# Fitting an antibody around a chaperone's tyrosine

A tyrosine sat at the centre of this binding site, on a strand within reach of both antibody chains. It belonged to the target, a PqqD family chaperone from lasso peptide biosynthesis. Every structure and binding outcome described here was computed rather than measured.

Target: MSHTFALMPHVSLAETDDGAVLLHERTGRYWQLNATGLSVLRRLTGGDTPEQAASALASQHALPETRARDDVAALLASLRSADLLRESR

Starting antibody Fv: VH: QVQLVQSGAEVKKPGSSVKVSCKASGYTFTSYFISWVRQAPGQGLEYLGYIFPKYGNANYNDKFKGRVTITADKSTSTAYMELSSLRSEDTAVYYCARANPYSFRYSEDVWGQGTMVTVSS VL: DVVMTQSPLSLPVTLGQPASISCRSSQSLDRLLGNTSLYWFQQRPGQSPRRLIYKVSNRDSGVPDRFSGSGSGTDFTLKISRVEAEDVGVYYCMQELNNRRTFGQGTKLEIK

In silico complex, binder last:
Amino acid sequence: MSHTFALMPHVSLAETDDGAVLLHERTGRYWQLNATGLSVLRRLTGGDTPEQAASALASQHALPETRARDDVAALLASLRSADLLRESR
Amino acid sequence: QVQLVQSGAEVKKPGSSVKVSCKASGYTFTSYFISWVRQAPGQGLEYLGYIFPKYGNANYNDKFKGRVTITADKSTSTAYMELSSLRSEDTAVYYCARANPYSFRYSEDVWGQGTMVTVSS
Amino acid sequence: DVVMTQSPLSLPVTLGQPASISCRSSQSLDRLLGNTSLYWFQQRPGQSPRRLIYKVSNRDSGVPDRFSGSGSGTDFTLKISRVEAEDVGVYYCMQELNNRRTFGQGTKLEIK
Repeated sequence: MSHTFALMPHVSLAETDDGAVLLHERTGRYWQLNATGLSVLRRLTGGDTPEQAASALASQHALPETRARDDVAALLASLRSADLLRESR
Repeated sequence: QVQLVQSGAEVKKPGSSVKVSCKASGYTFTSYFISWVRQAPGQGLEYLGYIFPKYGNANYNDKFKGRVTITADKSTSTAYMELSSLRSEDTAVYYCARANPYSFRYSEDVWGQGTMVTVSS
Repeated sequence: DVVMTQSPLSLPVTLGQPASISCRSSQSLDRLLGNTSLYWFQQRPGQSPRRLIYKVSNRDSGVPDRFSGSGSGTDFTLKISRVEAEDVGVYYCMQELNNRRTFGQGTKLEIK
């Protein structure tokens, strides 16, 4: 069971001083990620499951696992509802 | 030198429309958003929306949806804001401003000089 | 929509003294894995607005270090450590959540 995530075709990502901006080039809408958010996104698009990304977030930032799990789930929900990210099979 | 130069003042009657222009120079026009902001006399700033000239897509403040149209002409490096069904409360100075879609530390970094639109019955 | 409320709306200050302007949002501007997009603009008499502060506390290029921004959640502050004559004008906070920008009402700073 392989679940990976990918940016939608007309979404561009530009790194900034302290994170990234995702631009949906067809609509002109945009979203900001801080450095931690960008790291989580890169893990997910690089093949991490949400659980793996959450464990890394928790470890790296000394967060409770439940907090990290909620943060990753909220990020995924936000990016999917904005049509920026899809689950690739 | 980066510059945004707006069209001149307008006096309009209620129910009519106004179209304000914003001519850009000194940078790659298609690489930046153009935002529109207004300021009623003695009042604060109010955001109208923005356009990305590269694709011609515009996004609006819901308050003005249906009355405001923002467009861009790449060949003249000029953005336009048209407000229809004018009311007296639309009397304001209208500003354009440049915004970088990829770095928000540069959002609204250059502003036009403003265009006074007066709506009087 | 996020409503931004500034206080005070009028701020007379003695030259050389500190000034503090409060900005409160109707909902938290904290983003889970994003930046808090809270800005401060200055509008001098007869001029277009100028950005001073982006992302709560970052000064724009050319902004004197006597200006500082702080805050989180719903409460944000712009401070001027020593007011100078050139600081006269109206100050606005602005938030940007989900591509939507709203401004505070403005605070008019005057020298006593």

That tyrosine was Tyr30. Antibody residues carry a VH or VL label and are numbered sequentially along each chain; unlabelled residues are the target's. Each step modified the incumbent, the best design up to that point.

## The strands around Tyr30

Step 1 combined VH F33N and VH Y102H. VH Phe33 lay against Tyr30, while VH Tyr102 hydrogen-bonded to Ser12 and Glu25 and touched Ala14 and Leu23. Predicted affinity stayed about the same, so the start remained the incumbent. The asparagine only grazed Tyr30, but the histidine kept Ser12 and Leu23, and extra packing by VH Phe52 may have compensated.

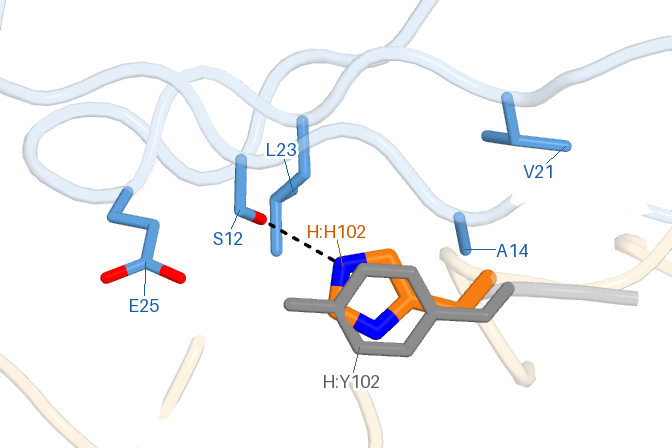
VH Y102H near Ser12, Leu23 and Glu25, with the old side chain gray, the new one orange and target residues blue. The close-ups each come from a single predicted structure, whose polar contacts are dashed; only those that persist from model to model count as bonds in the text.

Step 2 paired VH R105T with VL R101K, replacing arginines that respectively formed a salt bridge with Asp17 and a hydrogen bond with Tyr30. The modelled target was engaged about as well as before. Both interactions disappeared, suggesting that neither was essential here.

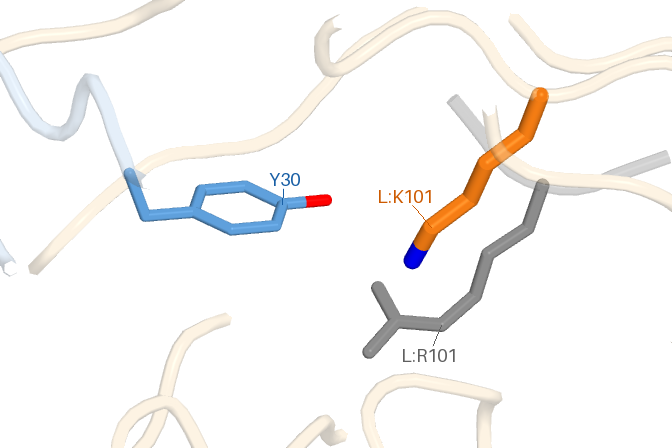
VL R101K beside Tyr30.

Step 3 made VL N98Q, where the asparagine only brushed Arg29 and Trp31. The substitution left computed binding essentially as it was. Glutamine merely skimmed Ser78, apparently trading one marginal contact for another.

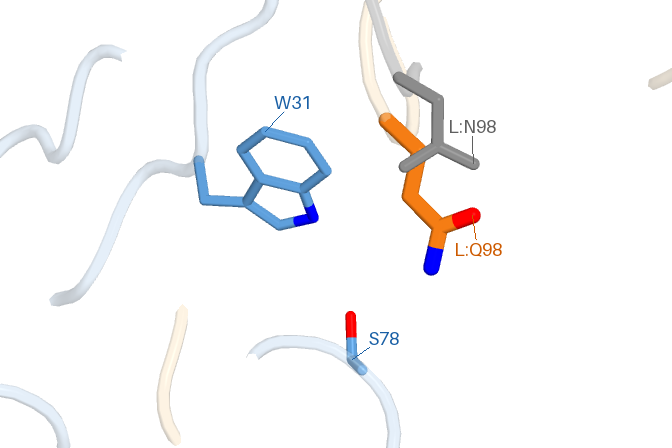
VL N98Q with Trp31 and Ser78.

Step 4 joined VH F33Y, at the ring against Tyr30, to VL Y39H, at a residue with no stable target contact. The pair was predicted to leave binding unchanged. The new hydroxyl reached the Gly28 backbone to no evident benefit, and the histidine stayed out of contact.

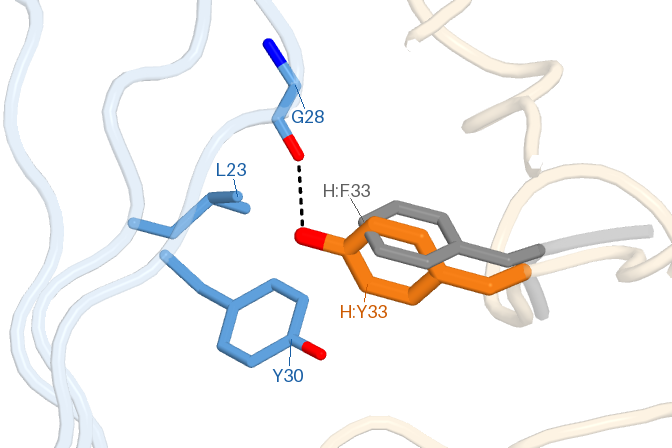
VH F33Y with Leu23, Gly28 and Tyr30.

Step 5 tried VH P101L and VH F104H. The proline had grazed Val21 and Leu23, and the phenylalanine had rested on Val21, Tyr30 and Gln32. Expected affinity hardly moved, and the start was retained. Leucine now covered Val21, Leu23 and Tyr30 while histidine met Asp17, so the packing may simply have been redistributed.

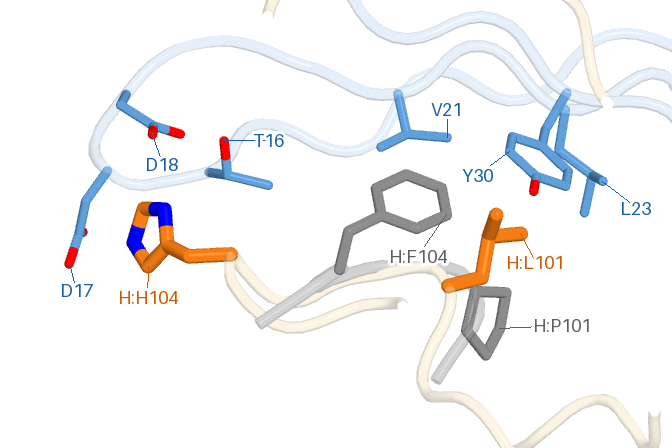
VH P101L and VH F104H near Asp17, Val21, Leu23 and Tyr30, with the old binder laid onto the new pose.

Step 6 made VL N99D. The asparagine had lain against Arg29 and Tyr30, hydrogen-bonding to the latter's backbone. With aspartate in place, predicted engagement was far better, and this became the incumbent. The similarly sized side chain kept the packing and added a salt bridge to Arg29, the likely source of the gain.

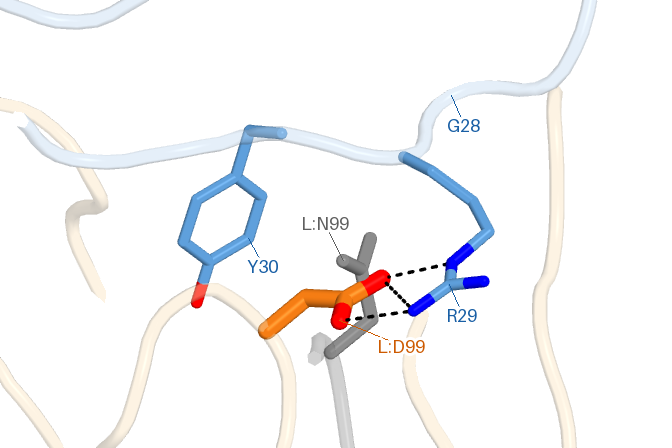
VL N99D with Gly28, Arg29 and Tyr30.

## The helical patch and neighbouring strands

Step 7 tested VL L33W. The leucine paired its backbone with Asn34 and nestled among the helical residues Thr36, Gly37, Leu57, Asp71 and Leu75. The substitution weakened modelled binding. Tryptophan kept those contacts and reached Val40, but VL Leu32 lost Leu63 and VL Asn35 lost its backbone pairing with Gln32. The bulky ring probably displaced the surrounding loop.

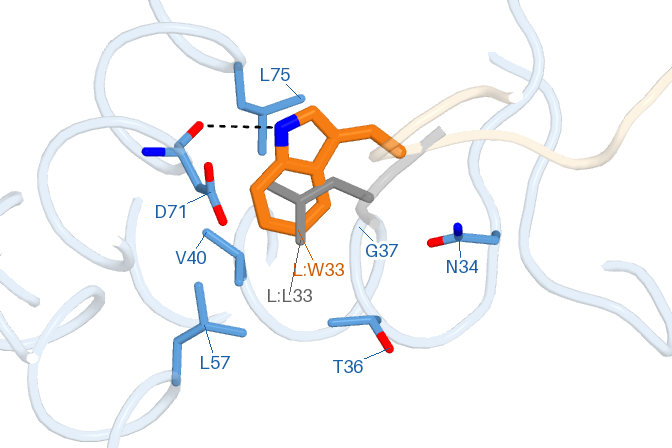
VL L33W among Thr36, Val40, Leu57, Asp71 and Leu75.

Step 8 changed the phenylalanine against Tyr30 through VH F33M. Binding was predicted to be about the same, and the substitution was not kept. Methionine also lay against Tyr30, suggesting that this contact did not require an aromatic ring.

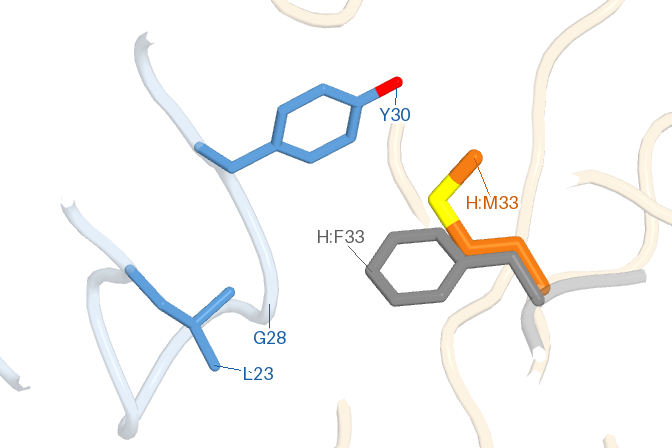
VH F33M with Leu23, Gly28 and Tyr30.

Step 9 combined VH Y55F and VL N98R. The tyrosine touched Leu23 and hydrogen-bonded to Glu25; the asparagine by now touched Trp31 and made backbone-mediated bonds with Tyr30 and Gln32. Predicted affinity fell. Both replacements kept their packing but lost the hydrogen bonds, so either could have been responsible.

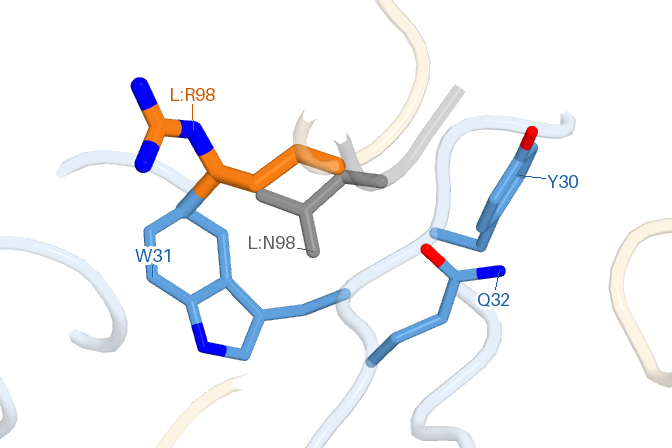
VL N98R beside Tyr30, Trp31 and Gln32.

Step 10 paired VL G34P with VL N35Y. The glycine backbone bonded to Asn34, while the asparagine lay along Gln32 to Asn34 and bonded to the Asp18 and Gln32 backbones. The modelled target was engaged far worse than by the incumbent. Proline made no lasting contact, tyrosine lost the Asp18 bond, and VL Leu33 lost its pairing with Asn34. Loop distortion was plausible, though neither substitution was tested alone.

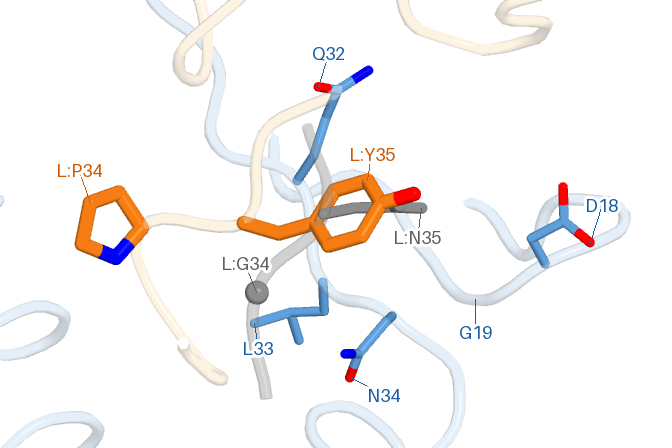
VL G34P and VL N35Y near Asp18, Gln32, Leu33 and Asn34.

## Arg29 and the loop before it

Step 11 applied VL D99L to the salt-bridge partner of Arg29. This greatly weakened computed binding. Leucine still touched Arg29 and Tyr30 but could not pair with the charge, suggesting that packing alone was insufficient.

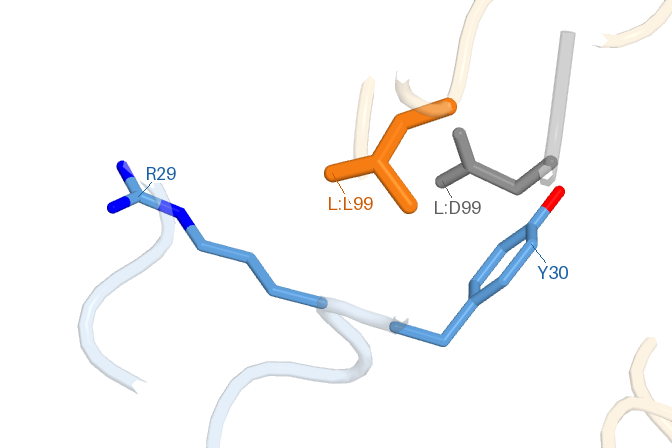
VL D99L with Arg29 and Tyr30.

Step 12 made VH A58T, at an alanine that scarcely reached Thr27. Binding was predicted to be much weaker. Threonine had no stable target contact, and its neighbours VH Asn57 and VH Asn59 lost their bonds to the Arg26 and Thr27 backbones. The branched side chain may have shifted this stretch of CDR-H2.

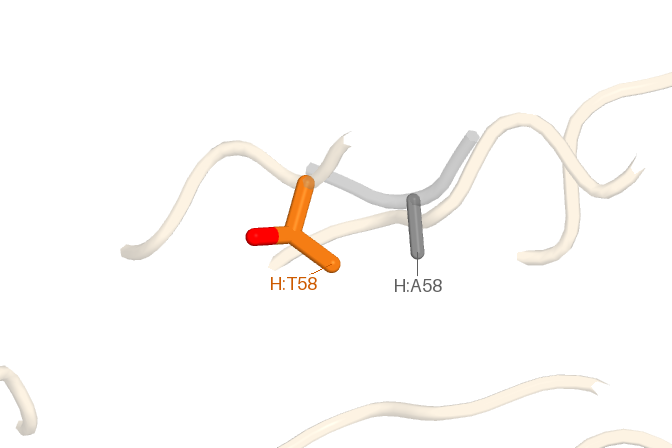
VH A58T, with no target residue close enough to be drawn.

Step 13 tried VL D99E, lengthening the acid facing Arg29 by one carbon. Expected affinity dropped sharply. Both the salt bridge and the packing survived, so the residue's own contacts did not explain the result. Accommodating the longer side chain may have strained the fit elsewhere.

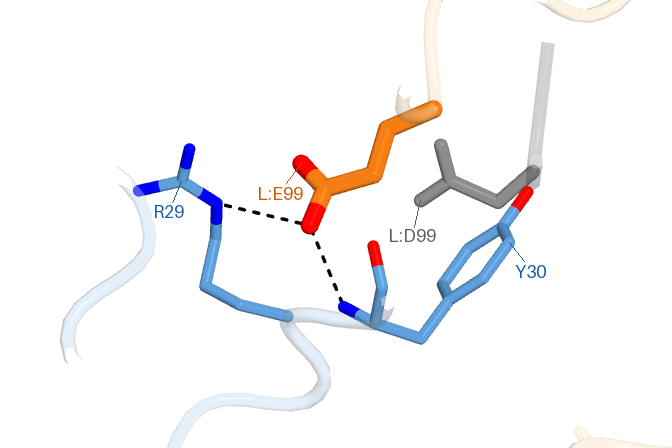
VL D99E with Arg29 and Tyr30.

Step 14 combined VH F33M, against Tyr30, with VH N57V, where asparagine bonded to the Arg26 backbone and touched Thr27 and Gly28. Predicted engagement was better, and both substitutions joined the incumbent. Methionine kept the Tyr30 contact, while valine traded the hydrogen bond for packing across Arg26 to Gly28. Since VH F33M alone had been neutral, valine was the likelier contributor, although the two may have cooperated.

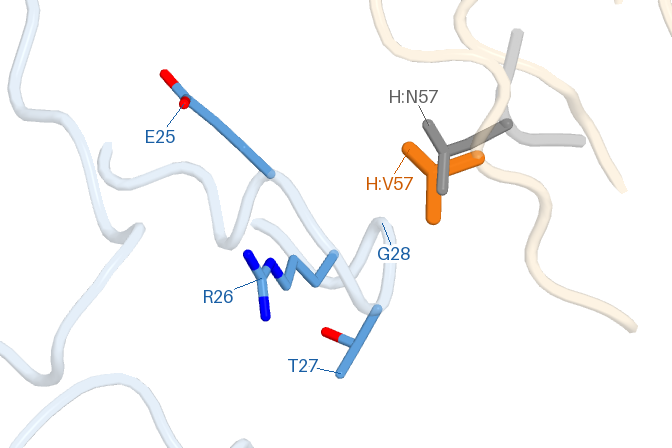
VH N57V beside Glu25, Arg26, Thr27 and Gly28.

## The strand from Trp31 to Asn34

Step 15 introduced VL L33R at the leucine lodged against the helices. The substitution weakened modelled binding. Arginine lost both that packing and the Asn34 backbone pairing, only skimming the strand and Ser78. A long, charged side chain probably suited this largely nonpolar patch poorly.

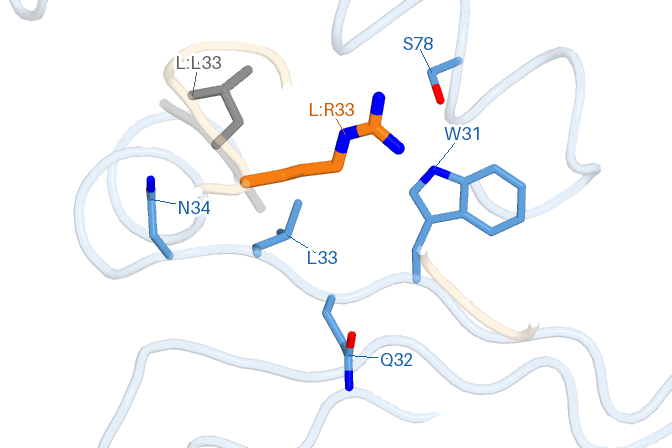
VL L33R near Trp31 to Asn34 and Ser78, with the old binder laid onto the new pose.

Step 16 repeated VL N98Q, now with the asparagine against Trp31 and bonded to Tyr30 and Gln32. It was predicted to weaken binding greatly. Glutamine retained only the Trp31 packing. The same substitution had been neutral in step 3, probably because those hydrogen bonds had not yet formed.

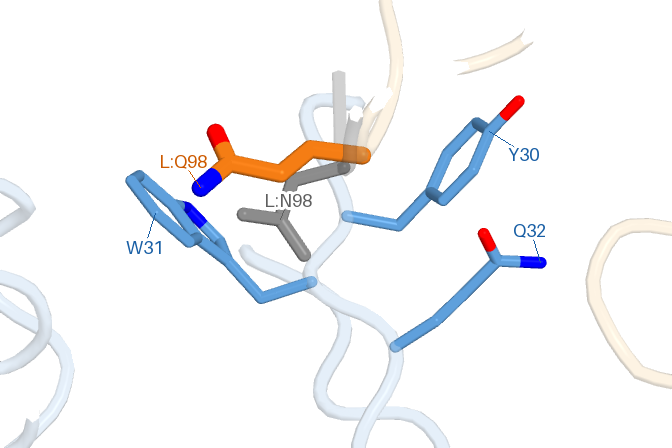
VL N98Q beside Tyr30, Trp31 and Gln32.

Step 17 made VL G34V, at the glycine whose backbone bonded to Asn34. Predicted affinity improved, and the variant became the incumbent. Valine gave up that bond but settled against Gln32 and Leu33. Unlike in step 10, VL Leu33 stayed paired with Asn34, so valine apparently added packing without unseating the loop.

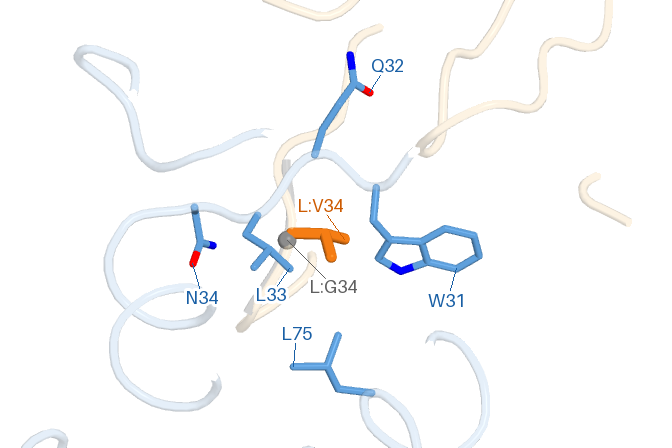
VL G34V near Gln32, Leu33 and Asn34.

## The whole interface

The best design carried VH F33M, VH N57V, VL G34V and VL N99D. It was predicted to bind far better than the start, through a confidently modelled interface.

Final design: VH: QVQLVQSGAEVKKPGSSVKVSCKASGYTFTSYMISWVRQAPGQGLEYLGYIFPKYGVANYNDKFKGRVTITADKSTSTAYMELSSLRSEDTAVYYCARANPYSFRYSEDVWGQGTMVTVSS VL: DVVMTQSPLSLPVTLGQPASISCRSSQSLDRLLVNTSLYWFQQRPGQSPRRLIYKVSNRDSGVPDRFSGSGSGTDFTLKISRVEAEDVGVYYCMQELNDRRTFGQGTKLEIK

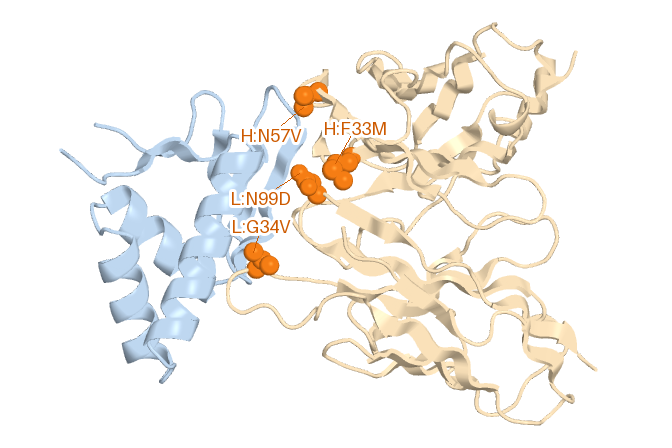
The final complex, with the target pale blue, the binder pale orange and side chains that differ from the start as orange spheres.

The predictions favored a binder that closely followed the strand around Tyr30. VL position 99 needed a short acid facing Arg29, with aspartate far ahead of asparagine, leucine and glutamate. Once that was present, asparagine was preferred at VL 98 for its hydrogen bonds to the strand.

On either side, the models favored moderately sized nonpolar residues: leucine at VL 33 against the helices, valine at VL 34 against Gln32 and Leu33, and probably valine at VH 57 against Glu25 to Gly28. VH 33 appeared tolerant despite touching Tyr30.

They argued against tryptophan or arginine at VL 33, longer side chains at VL 98 and 99, threonine in place of the small VH Ala58, and the proline and tyrosine pair at VL 34 and 35.